# Reshaping a nanobody against a WYL domain protein

The starting design was a 125-residue nanobody set against a WYL domain-containing protein from Geomicrobium. All structures and shifts in binding described here were computed, and none was checked by experiment.

Target sequence, possibly one domain of the protein: MQTILENSCVKRQKLCMIYKSESGNFTKRVVLIQTYDDRLINAWCFKSQAYRRFLRKNILAIEPVNTYG

Starting nanobody: EVQLLESGGGLVQPGGSLRLSCAASGRTSSIKMMGWFRQAPGKGREFVATISLEGGSTYYGDSVKGRFTISRDNSKNTAYLQMNSLRAEDTAVYYCAAADYYSARYYATSPYTYWGQGTQVTVSS

A model of the two together, with the target as the first chain:
């Protein structure tokens, strides 16, 4: 996770994230990481066209966008 | 609640070397990035180098790339800047800086919450 977050943050690699929403449903999001620490990620969300805060504990899966499929 | 103290500055001839140290004290476990900025007379603060403390990744300003090396010793909460092949244009006050989060803007001053008082580096023949 650290290398993936750092590469998005520094190299501007888009990430695909599976995130547990406030309602408890899992959603798929494409993001660019702007800042992060041990608890929070602040990222540009392409669907929302806005910066959003994501709790790290609510991330089910995260990978670079260019993964085939 | 983090204090940074720089040391190792001084006078050196062109082509010489210096090693700067930055000792962090206080609540240092929250620090995610440590780096160096410099300010020459009449200029703003220029990014020199930063290190990602968890991953150990290093980033450099274009003017120092290949000549300067940033490193760290997490057991002592100390960052080092090895400066080789020094030039007159490297003359500046060098500031240690630290941030509580990783940032895409690692080259800007705004992410860095904690700053040292600075140490003078003078490169003169």
């Amino acid at each position: 996770m650290q290398t993936i977050l750092e590469n998005s943050c520094v190299k501007r690699q888009k990430l695909c994230m599976i995130y547990k929403s406030e309602s408890g449903n899992f959603t798929k999001r494409v993001v660019l990481i702007q800042t992060y620490d041990d608890r929070l990620i602040n990222a540009w969300c392409f669907k929302s066209q806005a910066y959003r805060r994501f709790l790290r504990k609510n991330i089910l899966a995260i990978e670079p966008v260019n993964t085939y499929g | 609640e983090v204090q940074l103290l720089e040391s190792g500055g001084g006078l050196v001839q062109p082509g010489g070397s210096l090693r700067l140290s930055c000792a962090a004290s206080g609540r240092t476990s929250s620090i995610k990035m440590m780096g160096w900025f410099r300010q020459a007379p009449g200029k703003g603060r220029e990014f020199v180098a930063t290190i990602s403390l968890e991953g150990g990744s290093t980033y450099y300003g274009d003017s120092v790339k290949g000549r300067f090396t940033i490193s760290r010793d997490n057991s002592k909460n100390t960052a080092y800047l090895q400066m080789n092949s020094l030039r007159a244009e490297d003359t500046a006050v060098y500031y240690c800086a630290a941030a509580d989060y990783y940032s895409a803007r690692y080259y800007a001053t705004s992410p860095y919450t904690y700053w040292g008082q600075g140490t003078q580096v003078t490169v003169s023949s």

Residues are numbered sequentially along each chain, not by an antibody scheme.

The nanobody's CDR3 loop lay along a target strand, with Tyr102 and Ala104 making backbone hydrogen bonds to target Tyr36 and Gln34, and Tyr101 resting on target Thr35. On a target helix, Glu6 took hydrogen bonds from the binder's Ser57 and Tyr59, while Val10 met the binder's Tyr59 and Tyr106. In CDR1, Lys32 formed a salt bridge with Asp38 in a target loop.

Each mutant was built on the best design so far, called the parent.

## Lys32Thr and Tyr101Phe

The Lys32Thr, Tyr101Phe form was predicted to grip the target far less tightly, and had no reliable bound structure. Threonine cannot replace lysine's salt bridge to target Asp38, whereas phenylalanine keeps the ring that lay on target Thr35, so the lost charge was the likelier cause.

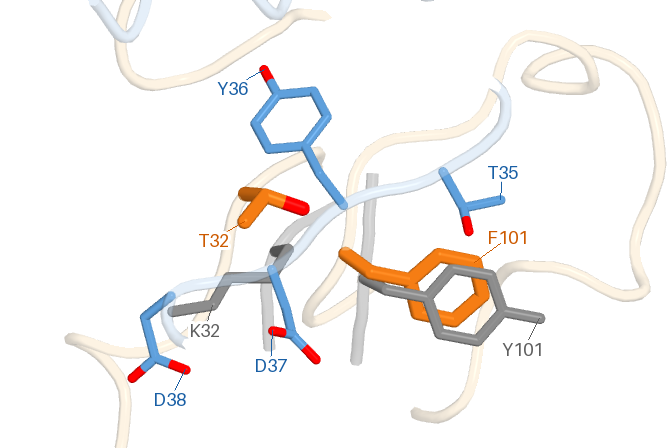
Lys32Thr and Tyr101Phe near target Thr35 and Asp38, with old side chains gray, new ones orange and target residues blue. Each close-up shows one of several predicted models, with close polar atoms joined by dashes; a bond that most other predictions lack is treated as absent in the text.

## Glu54Thr and Tyr102Leu

With Glu54Thr and Tyr102Leu, modelled binding held about steady, and the parent was kept. Thr54 removed a negative charge near target Asp38 and added a backbone hydrogen bond to target Gln2. Leu102 preserved the backbone bond to target Tyr36 and nestled against target Glu6 and Cys9, suggesting that a ring was not essential there.

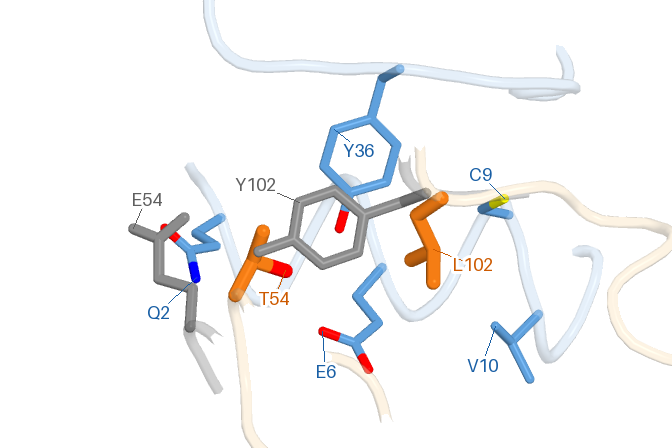
Glu54Thr and Tyr102Leu with target Gln2, Glu6, Cys9 and Tyr36.

## Tyr59Arg and Asp100Asn

The model suggested that Tyr59Arg with Asp100Asn left affinity roughly where it was, so neither was adopted. Arg59 still leaned on target Val10 but lost tyrosine's hydrogen bond to target Glu6. Position 100, in CDR3, only grazed target Asp37 either way.

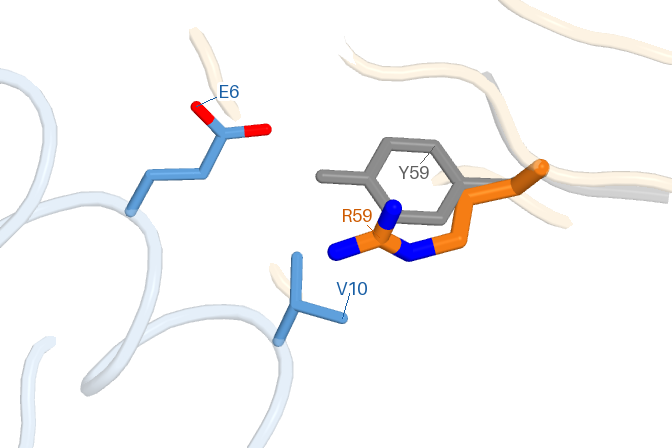
Tyr59Arg beside target Glu6 and Val10.

## Ser57Asp and Ser103Phe

The mutant with Ser57Asp and Ser103Phe was a weaker predicted binder than the parent. Its placement was uncertain, but either change could have hurt. Asp57 put a negative charge where serine had bonded to acidic target Glu6, and Phe103 added bulk where serine had skimmed target Cys9, Gln34 and Thr35.

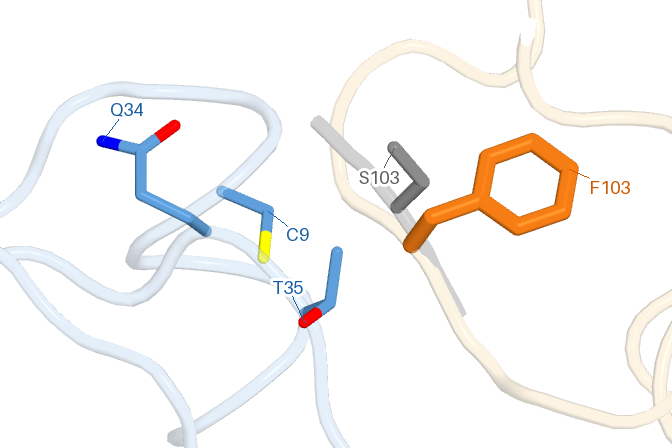
Ser103Phe with target Cys9, Gln34 and Thr35.

## Tyr59His and Ser103Leu

With Tyr59His and Ser103Leu introduced, computed affinity fell sharply, and no convincing complex emerged. The shorter histidine may not have reached target Glu6 and Val10 as tyrosine did, and leucine may have crowded CDR3 against the target strand.

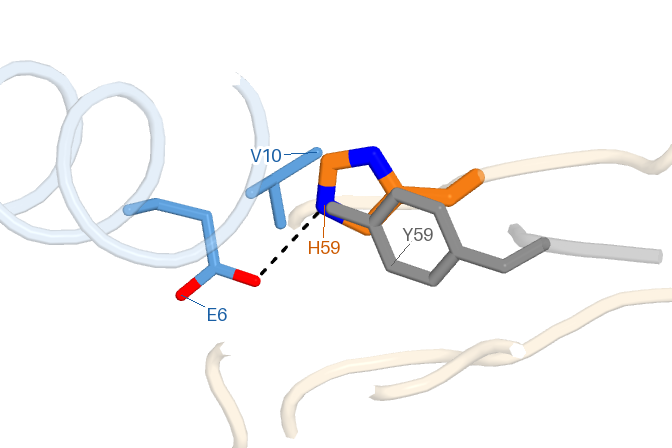
Tyr59His beside target Glu6 and Val10.

## Tyr59Met and Ala104Thr

The Tyr59Met, Ala104Thr form was expected to hold the target less tightly, and its position was unresolved. Methionine lacks the hydroxyl that bonded to target Glu6. Ala104 had fitted against target Cys9 and Gln34, where a branched threonine may have been too large.

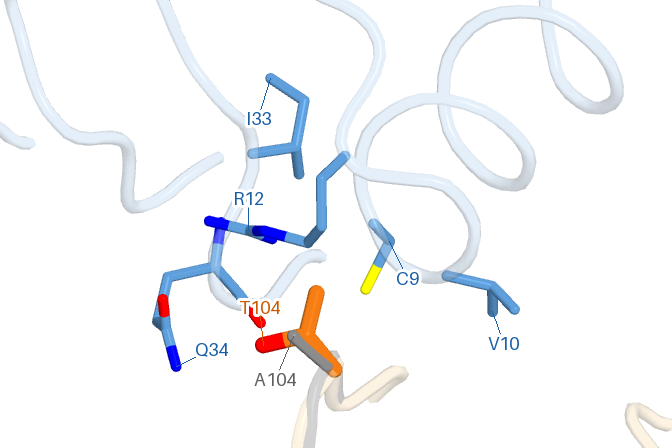
Ala104Thr laid onto the parent's pose, near target Cys9 and Gln34.

## Lys32Thr and Tyr102Arg

Pairing Lys32Thr with Tyr102Arg made binding drop steeply in the model, which offered no dependable arrangement. The charge that paired with target Asp38 was again missing, and a flexible, charged arginine replaced the ring lying against target Tyr36.

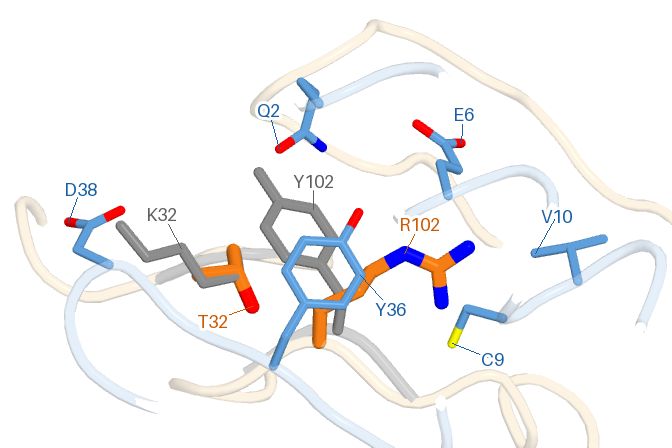
Lys32Thr and Tyr102Arg laid onto the parent's pose, with target residues including Tyr36 and Asp38.

## Lys32His and Tyr106Ile

The model put affinity far lower after Lys32His and Tyr106Ile, and could not place the mutant securely. Histidine, shorter and mostly uncharged, was probably a poor partner for target Asp38. Isoleucine may also have covered target Val10 less well than tyrosine.

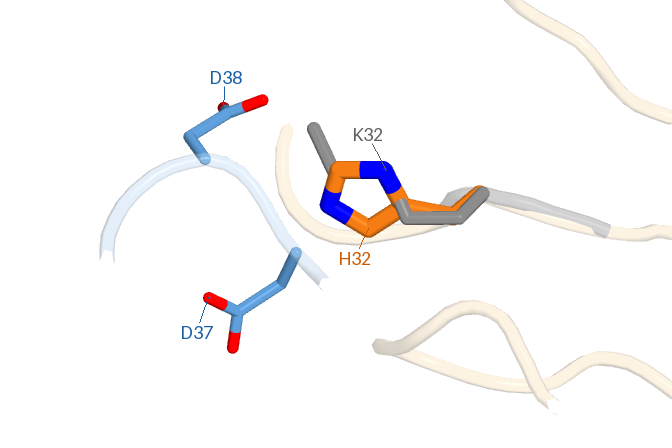
Lys32His laid onto the parent's pose, beside target Asp37 and Asp38.

## Met33Arg and Ser110Glu

The mutant carrying Met33Arg and Ser110Glu was a far stronger predicted binder and became the parent. Met33, in CDR1, had made no lasting contact, but the long, positive arginine formed a salt bridge with target Glu6, which lost its hydrogen bond to binder Ser57. Position 110 in CDR3 had no stable contact before or after, so the new bridge was the likely source of the gain, though it was not tested alone.

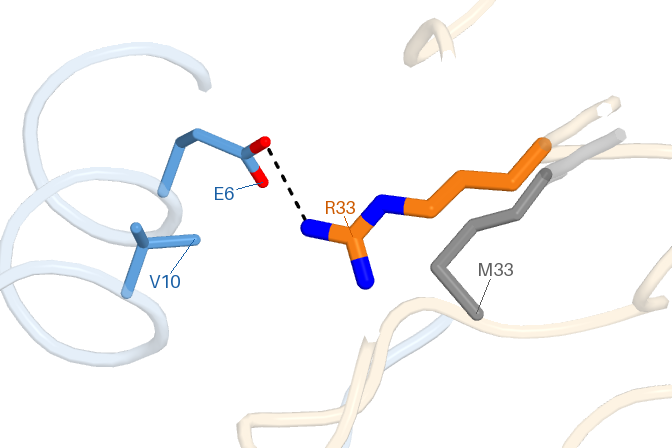
Met33Arg beside target Glu6 and Val10.

## Arg33Val and Tyr59Asp

With Arg33Val and Tyr59Asp introduced, predicted affinity fell a long way. Val33 gave up the bridge to target Glu6, and Asp59 lost tyrosine's hold on target Glu6 and Val10, perhaps repelling the glutamate too. Target Gln2 gained a hydrogen bond from binder Tyr102 but lost its packing with binder Glu54.

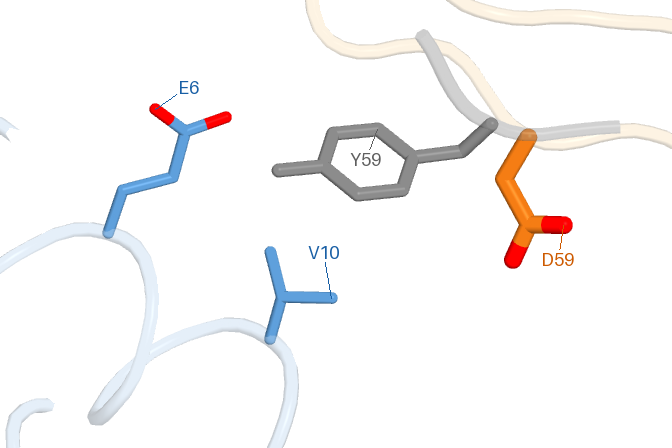
Tyr59Asp beside target Glu6 and Val10.

## Ser52Gln and Ala104Gly

The Ser52Gln, Ala104Gly form was modelled as gripping far less tightly, with no trustworthy bound structure. Ser52 in CDR2 had hydrogen-bonded to target Glu6, and glutamine may have been too long for that space. Glycine removed the methyl group that touched target Cys9 and Gln34.

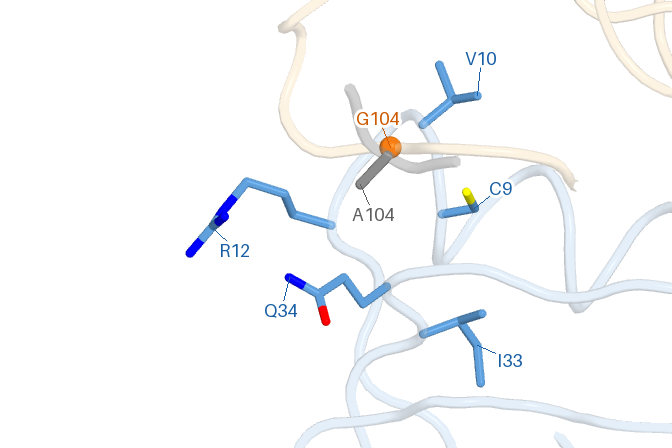
Ala104Gly with target Cys9, Ile33 and Gln34.

## Lys32Thr and Tyr59His

When Lys32Thr and Tyr59His were tried together, computed binding dropped heavily and the complex was ill defined. The changes removed the charge facing target Asp38 and the tyrosine spanning target Glu6 and Val10. Arg33 apparently could not make up for them.

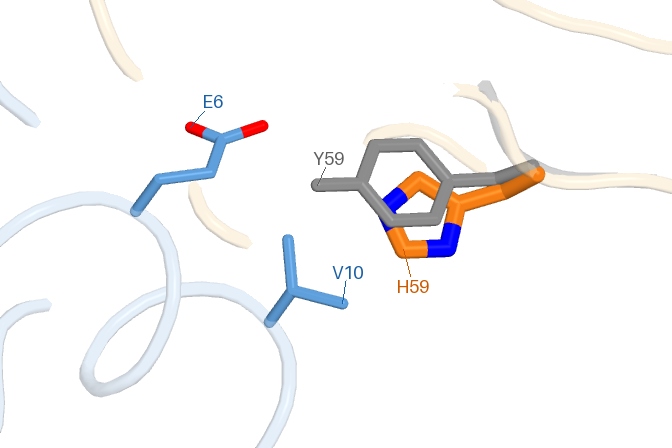
Tyr59His laid onto the parent's pose, beside target Glu6 and Val10.

## Asp100Phe and Tyr102Thr

The model suggested that Asp100Phe with Tyr102Thr left affinity much lower, and gave no clear placement. A large ring may have fitted badly where aspartate had brushed target Asp37, while threonine offered less surface than tyrosine to target Tyr36.

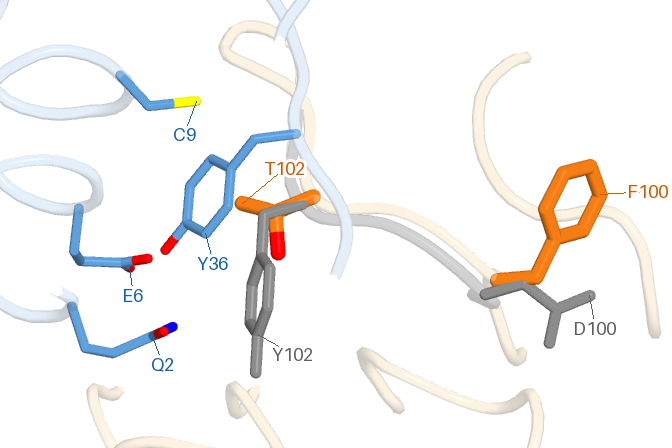
Asp100Phe and Tyr102Thr with target Gln2, Glu6, Cys9 and Tyr36.

## Arg33Tyr and Tyr102Gln

The mutant with Arg33Tyr and Tyr102Gln was a much weaker predicted binder than the parent. Its contacts could not be read reliably, but neutral tyrosine cannot form a salt bridge with target Glu6, and polar glutamine probably sat less well against target Tyr36.

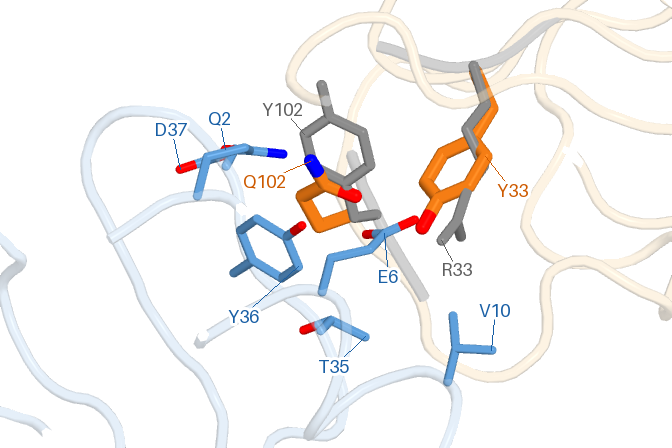
Arg33Tyr and Tyr102Gln laid onto the parent's pose, with target residues including Glu6 and Tyr36.

## Tyr102Phe and Ser103Tyr

With Tyr102Phe and Ser103Tyr in place, expected affinity fell sharply, leaving no settled pose. Every larger residue tried at 103 had now accompanied a loss, hinting at little room beside target Cys9, Gln34 and Thr35. Phe102 kept a ring for target Tyr36, though its missing hydroxyl may also have mattered.

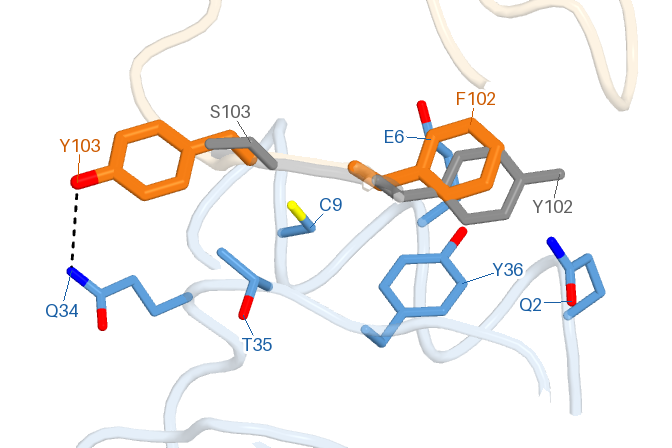
Tyr102Phe and Ser103Tyr with target Cys9, Gln34, Thr35 and Tyr36.

## Leu53Met and Gly55Leu

The Leu53Met, Gly55Leu form was predicted to grip more tightly, and both CDR2 changes were carried forward. Gly55 had made no stable contact, whereas leucine lay against target Gln2 and Glu6. Covering more of the helix plausibly outweighed the loss of binder Ser52's hydrogen bond to that glutamate. Neither residue at 53 engaged the target consistently.

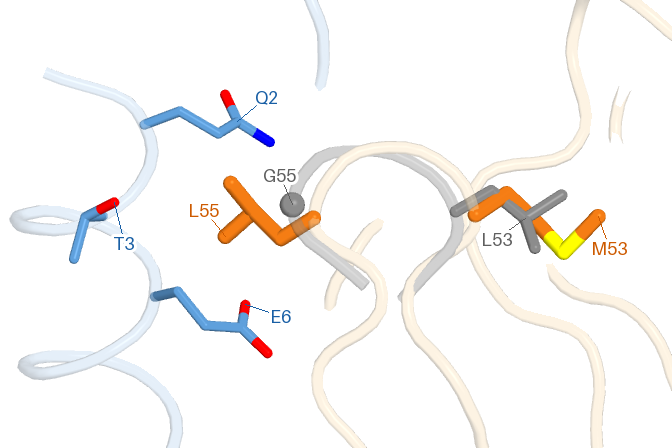
Leu53Met and Gly55Leu with target Gln2, Thr3 and Glu6.

## Tyr101Trp and Tyr102Phe

Trying Tyr101Trp with Tyr102Phe sent modelled binding far down. The bulkier Trp101 lost tyrosine's seat on target Thr35 and only brushed target Tyr36. Phe102 retained its backbone bond and packing with target Tyr36, which pointed to position 101 without clearing 102.

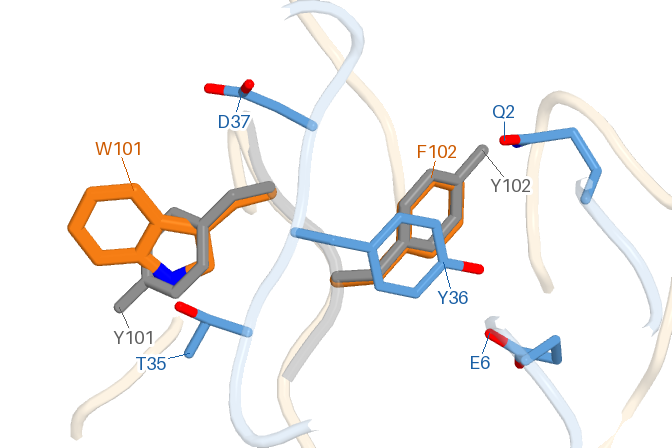
Tyr101Trp and Tyr102Phe with target residues including Thr35 and Tyr36.

## Ser52Asn and Asp100Thr

The model indicated higher affinity with Ser52Asn and Asp100Thr, making this mutant the parent. Ser52 had been left only grazing target Glu6, and asparagine both hydrogen-bonded to it and packed against it. Its amide, one carbon shorter than glutamine's, seemed to suit the gap. Thr100 scarcely met target Asp37, like the aspartate before it, although removing a negative charge there may have helped.

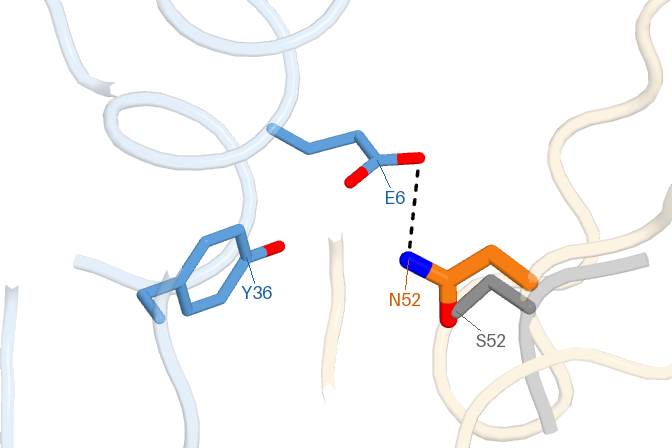
Ser52Asn with target Glu6 and Tyr36.

## Tyr59Leu and Ala104Gly

The mutant with Tyr59Leu and Ala104Gly was predicted to bind comparably to the parent, which was retained. Leu59 still touched target Val10 but made no hydrogen bond to target Glu6, and binder Asn52 stopped packing against that glutamate. Gly104 lost alanine's packing yet kept the backbone bond to target Gln34. This tolerance suggested that glutamine had been the bigger problem in the earlier Ser52Gln, Ala104Gly pair.

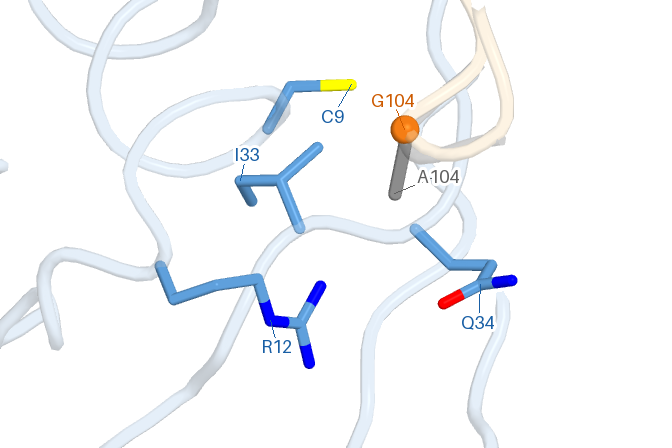
Ala104Gly with target Cys9, Arg12, Ile33 and Gln34.

## The resulting design

The best design carried Met33Arg, Ser52Asn, Leu53Met, Gly55Leu, Asp100Thr and Ser110Glu. It was predicted to bind far better than the start, with a confidently modelled interface.

Final sequence: EVQLLESGGGLVQPGGSLRLSCAASGRTSSIKRMGWFRQAPGKGREFVATINMELGSTYYGDSVKGRFTISRDNSKNTAYLQMNSLRAEDTAVYYCAAATYYSARYYATEPYTYWGQGTQVTVSS

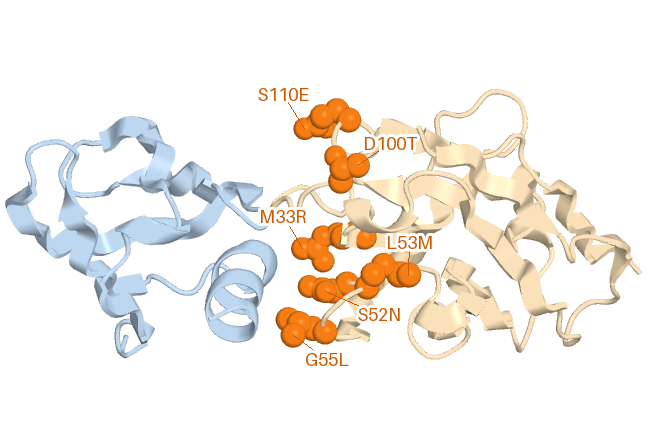
The final complex, with the target pale blue, the binder pale orange and side chains that differ from the start as orange spheres.

## What this target wants

The predictions favored positive partners for the target's acidic residues: binder Lys32 for Asp38 and binder Arg33 for Glu6. Every mutant lacking either one after its parent had it fared far worse. On the helix, they also favored a compact hydrogen-bonding residue at binder position 52 and a nonpolar one at 55, as in Asn52 and Leu55, with binder Tyr59 and Tyr106 covering target Val10. At 59, that packing seemed more important than the hydrogen bond.

Along the strand, the favored designs kept backbone bonds from binder positions 102 and 104 to target Tyr36 and Gln34, and kept binder Tyr101 on target Thr35. Tyrosine or leucine served at 102, serine at 103, and alanine or glycine at 104.

Because changes came in pairs, blame for any one is an inference. Still, the predictions argued against new acidic residues facing target Glu6, and against extra bulk at binder positions 100, 101, 103 and 104.